Scientist: The target is a bacterial dinitrogenase iron-molybdenum cofactor biosynthesis domain-containing protein, or possibly one domain of it: MKIFIAGKGKSLNEMVDDRFARCGYFVTYDTEKRDIVSFEENPYKEGTGGVGVKVANYIINNGFEAAIGPEPGPNSANILKEAGIKVYVFHGHIQDAVESFLKENEK

The starting binder is a nanobody: QVQLQESGGGLVQAGGSLRLSCAASGSISGKRFDGWYRQAPGKEREFVATIFSSGSTDYADSVKGRFTISRDNAKNTVYLQMNSLKPEDTAVYYCAVYLLVRRPRLLLYEYWGQGTQVTVSS

Folding the sequences together gives this model.
Amino acid sequence: MKIFIAGKGKSLNEMVDDRFARCGYFVTYDTEKRDIVSFEENPYKEGTGGVGVKVANYIINNGFEAAIGPEPGPNSANILKEAGIKVYVFHGHIQDAVESFLKENEK
Amino acid sequence: QVQLQESGGGLVQAGGSLRLSCAASGSISGKRFDGWYRQAPGKEREFVATIFSSGSTDYADSVKGRFTISRDNAKNTVYLQMNSLKPEDTAVYYCAVYLLVRRPRLLLYEYWGQGTQVTVSS
């Protein structure tokens, strides 16, 4: 399954960002490959036009089944909840966020 | 396959009120979220308000307490009540409708209206 991670930078040693929809990078983790498959700079991070909605749209429409990040703002939180996409709140390095997620979801 | 028709824009003096309407037509199935956005000349389009399928709402700080988003599901229409208007509220206002559809796969569709001009004179 594909997991979205709100990342601060372009490496596993970088942190999960402090902002969900305005994160620095969209990080894609594939649980079947057990690897990060992409780091993409967030095109919406400096916008004014409903960034929370745009990022939730990105997550849904790109087939992510879960997200890891800080607490999302109201727009992202409500839309992802309606879509049944859980947000796992994590503070720390991206590598540790992945490990924590896998421990909770190994079944 | 959703069409949006905005109305209710116009010229109003500062301190006045306007009510914008956005009538949605076409195939509407799934969970629905509605929003209002605005764009002033030379500026990026900015978020104004959202109403979720639950009826809960979210507002930009610049309009909180003055604007109210609502939805009439029977008329398939979203409203923006704008009170205590300021010259800074002058913009083209756009409605957006988002449809969360689960089959054949989970997708969020986004539809936009053509915009309606709101001009607030001092």

Where do they meet?

Colleague: At a site made of the target's T48–G50 loop and helical residues from V53 to N61 and from P74 to A83. The binder's framework meets the loop, CDR2 lies around target N75 and N78, CDR1 reaches I79 and E82, and CDR3 covers N57, I60 and N61. Numbering runs sequentially along each chain, with no antibody scheme. All structures and outcomes here are computed, and none is measured.

Scientist: Each trial edits the parent, the best binder so far. What does S56N do in CDR2?

Colleague: Predicted binding is unchanged, so the starting design remains the parent. Serine only grazes target N78, whereas the longer asparagine hydrogen-bonds to it. Binder D58 gains contact with target N75, but binder L108 loses its backbone hydrogen bond to N57. An exposed hydrogen bond may add little because it replaces bonds to water.

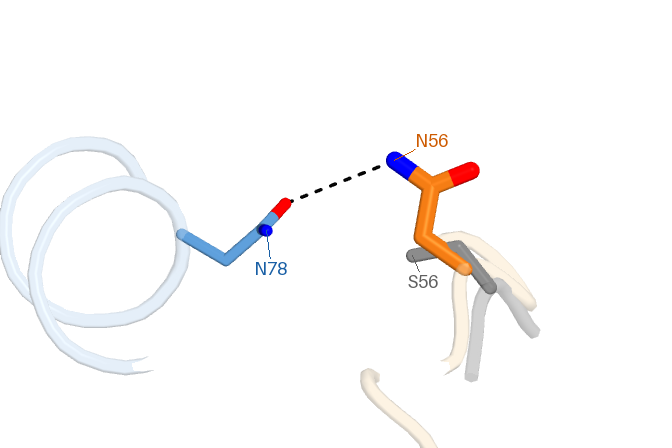
S56N beside target N78, with the old side chain gray, the new one orange and target residues blue, as in all the close-ups. The close-ups each come from a single predicted structure, whose polar contacts are dashed; only those that persist from model to model count as bonds in the text.

Scientist: What about L108K, in CDR3?

Colleague: It is far less likely to bind, by the model. Leucine rests against target N57 and I60 while its backbone hydrogen-bonds to N57 and N61. With lysine, no reliable placement emerges. A charge probably sits poorly where leucine covers the hydrophobic I60.

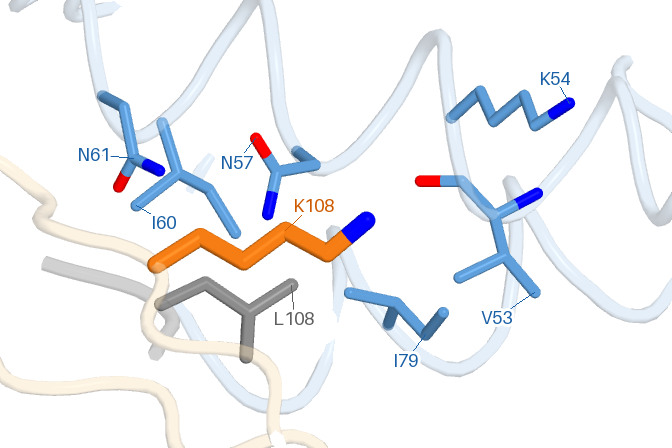
L108K laid onto the parent's pose, near target N57, I60, N61 and I79.

Scientist: And F33K, in CDR1?

Colleague: That is predicted to diminish binding sharply. Phenylalanine lies against target I79 and E82, and the lysine variant has no dependable pose. Lysine could in principle pair with E82, but I infer that covering I79 with a nonpolar ring matters more.

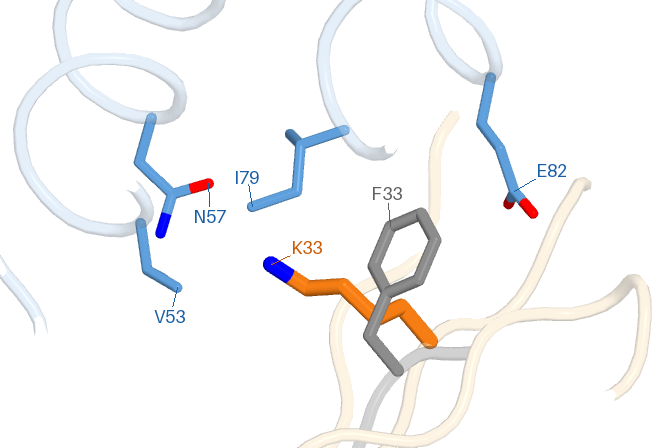
F33K with target V53, N57, I79 and E82.

Scientist: How does F52Q+L107Y fare?

Colleague: It is inferior by the score. In CDR2, F52 spans target N75, N78 and I79, while glutamine keeps only N78. In CDR3, tyrosine contacts target N61 as leucine does. At the target loop, binder E44 and F47 lose hydrogen bonds to T48, and F47 replaces Y37 against G49. Lost nonpolar cover at 52 is a plausible cause, though the edits aren't separated.

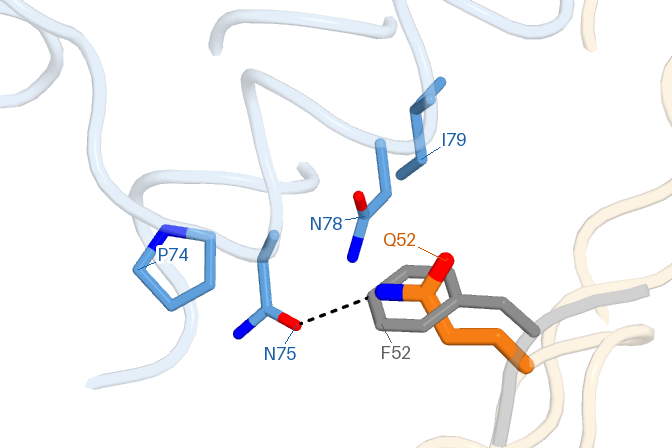
F52Q with target P74, N75, N78 and I79.

Scientist: What happens with R103G+L107Y, both in CDR3?

Colleague: Predicted binding is improved, and this becomes the parent. The contacts don't explain it. Neither arginine nor glycine at 103 touches the target steadily, position 107 still meets target N61, and binder K31 loses its salt bridge to E82. Glycine might let the loop bend more comfortably, but neither edit can take the credit alone.

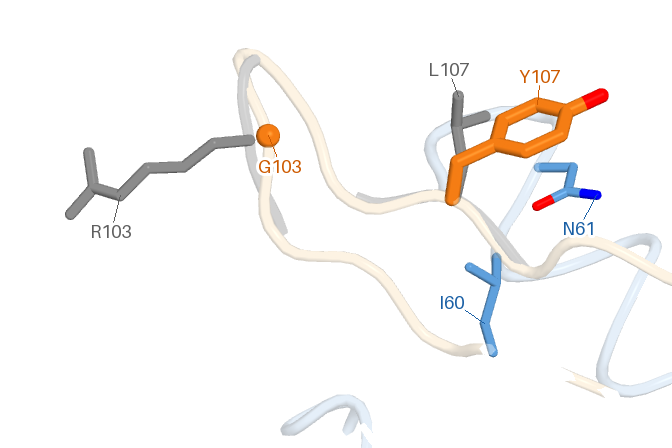
R103G+L107Y with target I60 and N61.

Scientist: What does S56I do to that parent?

Colleague: The modelled interface improves, and the edit is carried forward. Where serine hardly reaches target N78, isoleucine settles against it. Even a polar residue offers surface for close packing, so the added bulk may be what helps here.

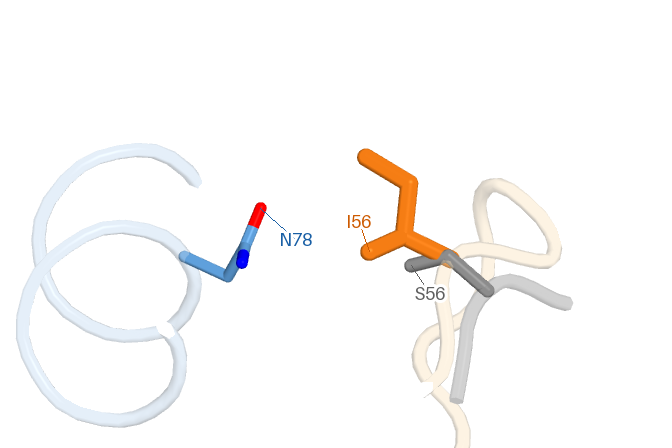
S56I beside target N78.

Scientist: And F52L+L108I?

Colleague: The pair is far inferior by the score. L52 keeps target N78 and I79 but loses N75. I108 still touches N57 and I60, but of its two backbone hydrogen bonds only the one to N61 remains. Binder Y37, E44 and R45 also lose contacts with the target loop. Both edits preserve hydrophobicity, which suggests that shape matters at one or both positions.

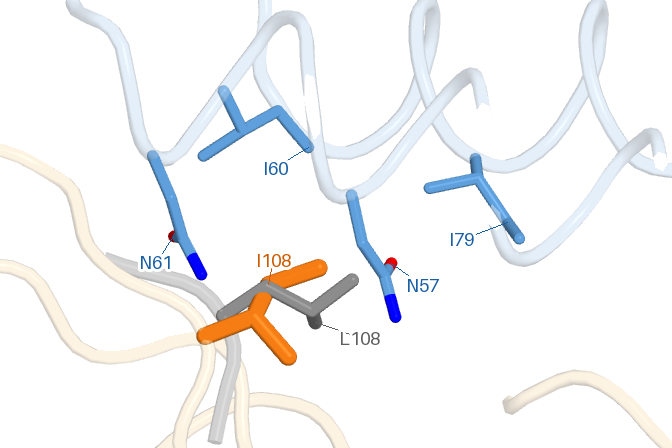
L108I with target N57, I60, N61 and I79.

Scientist: What comes of Y107S?

Colleague: Predicted binding is greatly reduced. Tyrosine lies against target N61, whereas serine only brushes I60 and N61, and neighbouring binder L108 loses its backbone bond to N57. Serine is probably too small to seat this stretch of CDR3 against the helix.

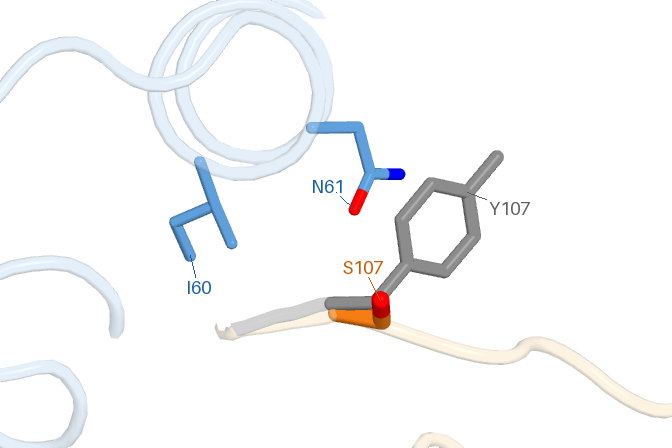
Y107S with target I60 and N61.

Scientist: How about F33W?

Colleague: The modelled interface deteriorates markedly. In this parent F33 touches only target I79, and tryptophan adds E82. Elsewhere, however, binder F47 loses target G50, T50 loses its hydrogen bond to N75, and D58 loses P74. The larger ring may shift the binder, gaining one contact at the expense of others.

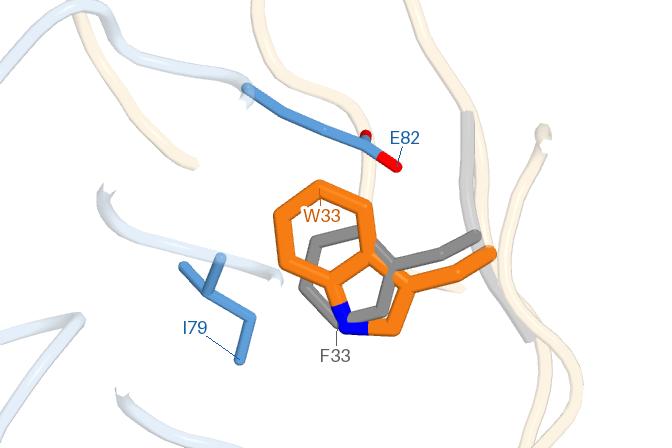
F33W with target I79 and E82.

Scientist: And Y107F, which removes just the hydroxyl?

Colleague: It is less likely to bind, by the model. Both rings lie against target N61, and the hydroxyl has no evident hydrogen bond to the target, so the contacts leave this result unexplained.

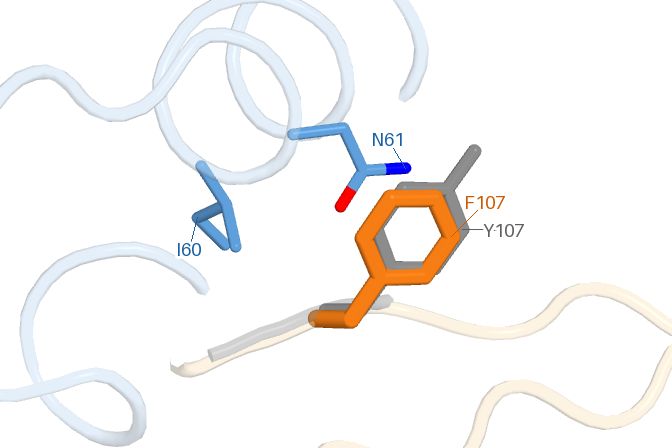
Y107F with target I60 and N61.

Scientist: What does D58V do in CDR2?

Colleague: It is predicted to boost binding, and it joins the parent. Aspartate touches target P74 and N75 and hydrogen-bonds to N75. Valine keeps both contacts without that bond, and binder L108 loses its backbone bond to N57. Valine likely suits the nonpolar proline ring and avoids the cost of stripping water from a charge. Binder T50 still gives N75 a polar partner.

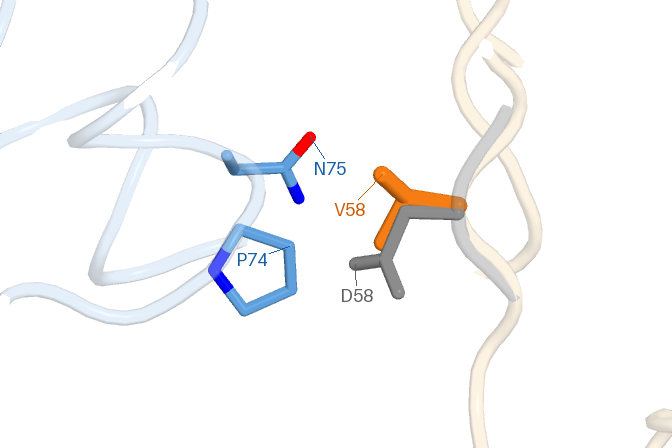
D58V with target P74 and N75.

Scientist: What about F52I?

Colleague: Predicted binding is reduced. Phenylalanine covers target N78 and I79, but isoleucine reaches only N78. Binder I56 also loses N78, and K31 loses a hydrogen bond to the E82 backbone, although F33 gains contact with E82 and L108 regains its bond to N57. The flat ring seems to offer a reach and fit that isoleucine lacks.

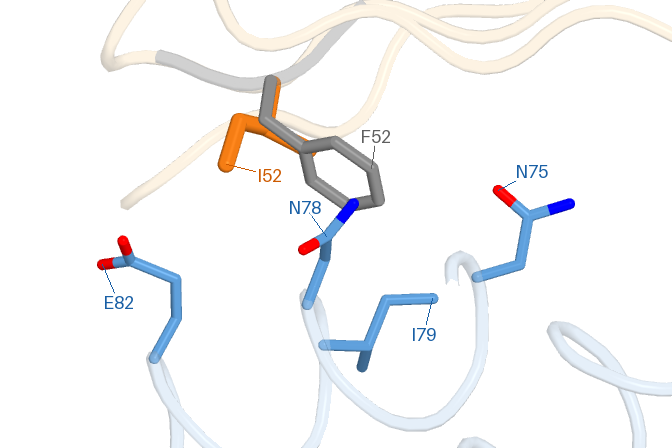
F52I with target N75, N78, I79 and E82.

Scientist: And Y107A+L108G?

Colleague: That design is much less likely to bind, by the model. Alanine merely skims target I60 and N61. Glycine keeps the backbone bond to N61 but has no side chain to cover N57 and I60. Binder F33, Y37 and Y98 gain contacts, while K31 loses its hydrogen bond to target E82, and E44 and F47 lose theirs to T48. Removing two large neighbours probably leaves the helix poorly covered.

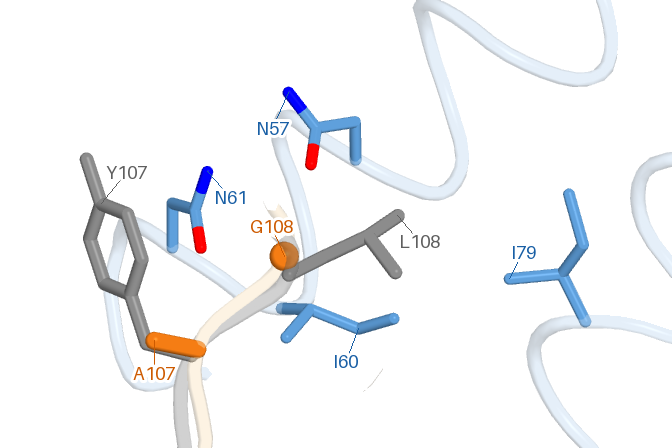
Y107A+L108G with target N57, I60, N61 and I79.

Scientist: Where does I56N lead?

Colleague: It is level with the parent by the score, so isoleucine stays. Asparagine trades packing against target N78 for a hydrogen bond, and binder S53 gains a backbone bond to E82. Asparagine has now matched both serine and isoleucine, though isoleucine beats serine. The parents differ, so any preference here may be modest or depend on context.

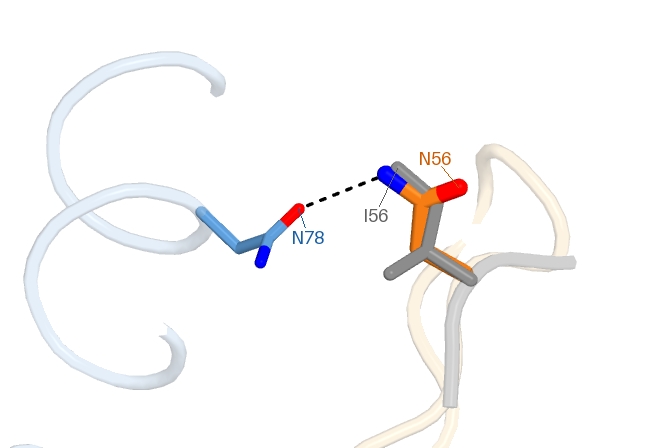
I56N beside target N78.

Scientist: What about L100V, in CDR3?

Colleague: Predicted binding is essentially unchanged, and the parent keeps leucine. Leucine touches target I60, E82 and A83, while the shorter valine keeps only A83, and binder K31 loses its bond to the E82 backbone. Those contacts apparently contribute little, perhaps because binder L106 and L108 also cover I60.

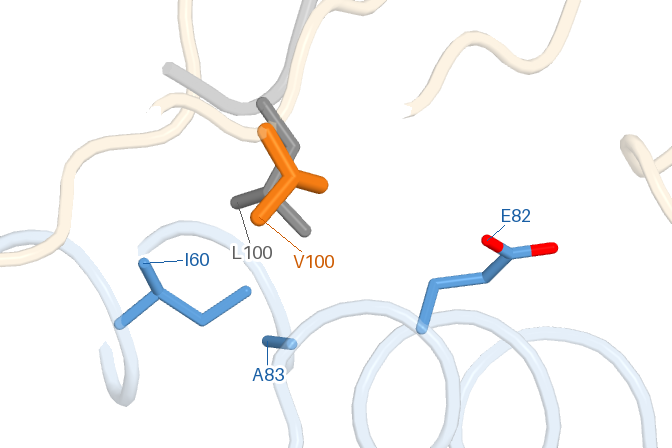
L100V with target I60, E82 and A83.

Scientist: How does F33W fare with V58 in the parent?

Colleague: It is inferior by the score, though by less than before. Tryptophan again adds target E82 to the I79 contact. Binder E110 gains a hydrogen bond to N57, while L100 loses contact with E82. In both backgrounds, the larger ring appears to disturb other contacts.

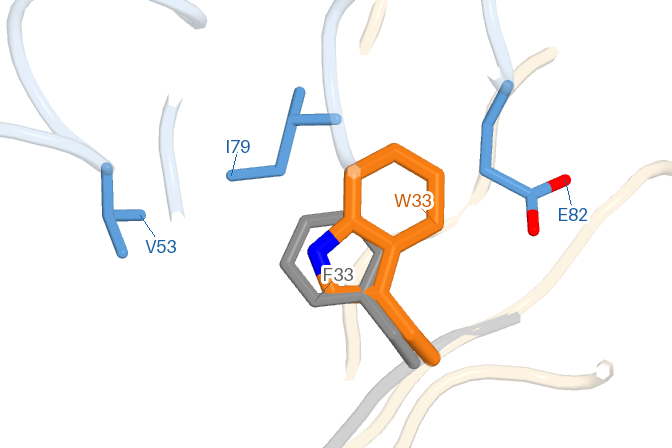
F33W with target V53, I79 and E82.

Scientist: What is the result of T50L+L108G?

Colleague: It is predicted to diminish binding severely, and the model cannot place this binder with confidence. In CDR2, leucine cannot make threonine's side-chain hydrogen bond to target N75. Glycine at 108 removes the cover over N57 and I60. Either loss could matter, and this trial cannot apportion the blame.

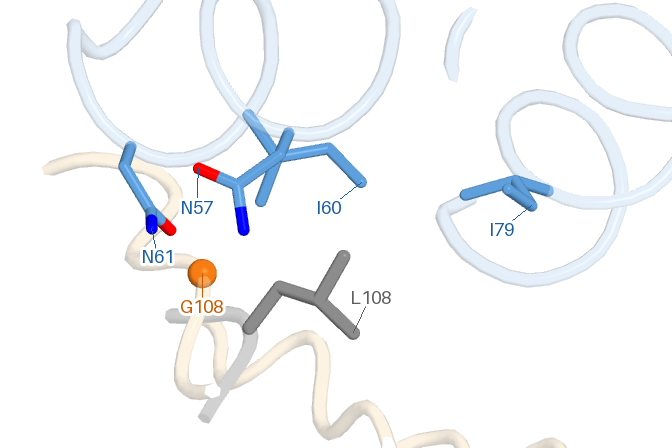
L108G laid onto the parent's pose, near target N57, I60, N61 and I79.

Scientist: And Y107L, restoring the starting residue?

Colleague: The modelled interface holds steady, and tyrosine stays. Both side chains lie against target N61, so neither a ring nor a hydroxyl seems essential, and phenylalanine's poorer result remains unexplained. This hints that R103G contributes to the earlier gain, although the parent has changed since.

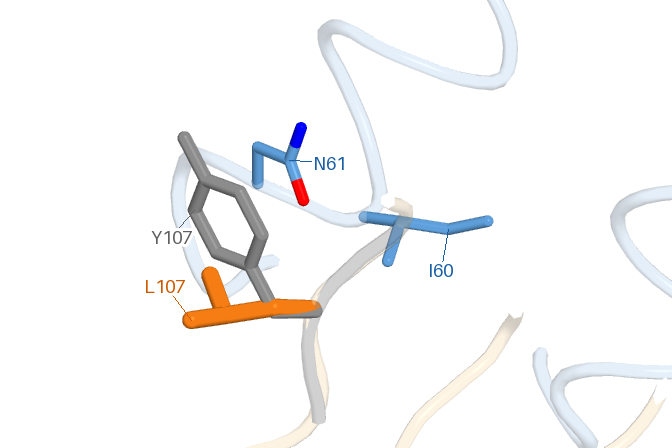
Y107L with target I60 and N61.

Scientist: What does I56F do?

Colleague: Predicted binding is about the same, so the parent stands. Phenylalanine rests against target N78 just as isoleucine does. The position appears to have room for a ring but gains nothing from it.

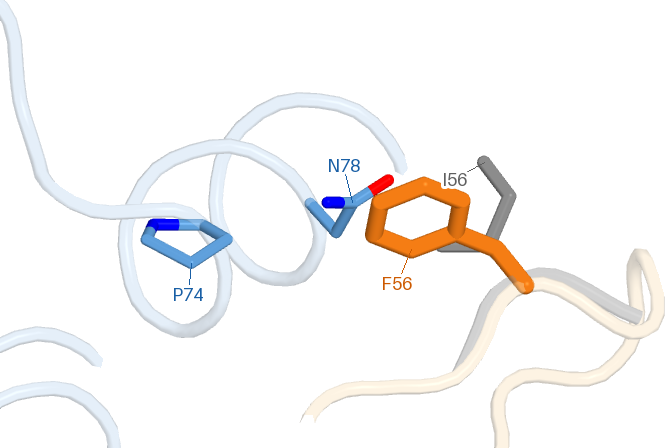
I56F with target P74 and N78.

Scientist: Which design is best overall?

Colleague: The one carrying S56I+D58V+R103G+L107Y. It is far superior to the start by the score, and its predicted interface is confident: QVQLQESGGGLVQAGGSLRLSCAASGSISGKRFDGWYRQAPGKEREFVATIFSSGITVYADSVKGRFTISRDNAKNTVYLQMNSLKPEDTAVYYCAVYLLVRGPRLYLYEYWGQGTQVTVSS

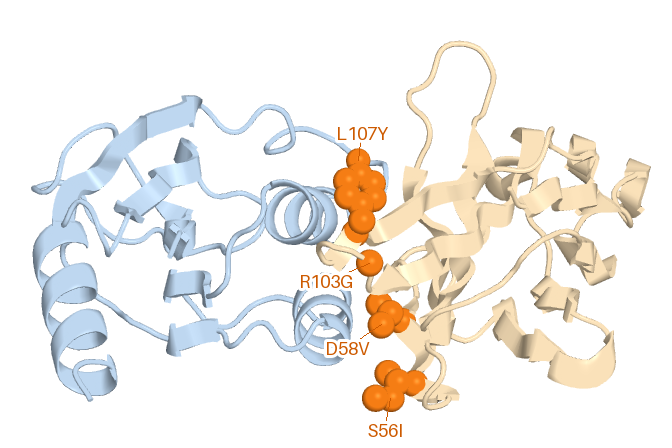
The whole final complex, with the target pale blue, the binder pale orange and side chains that differ from the start as orange spheres.

Scientist: So what does this target want from a binder?

Colleague: The predictions favor well-fitted nonpolar side chains against its helices. That means phenylalanine at binder 33 over target I79, phenylalanine at 52 across N78 and I79, and leucine at 108 against N57 and I60. They favor valine over aspartate at 58, beside P74 and N75, and tyrosine or leucine at 107, against N61. Glycine at 103 accompanies a gain without contacting the target. Position 56 accepts isoleucine, asparagine or phenylalanine, and 100 accepts leucine or valine.

The best model also keeps binder T50 bonded to target N75, and framework residues Y37 and E44–F47 against the T48–G50 loop, though no trial edits any of them alone. The predictions argue against lysine at 33 or 108, tryptophan at 33, isoleucine at 52, serine or phenylalanine at 107, and shrinking 107 and 108 together. An extra contact or hydrogen bond does not by itself improve predicted binding.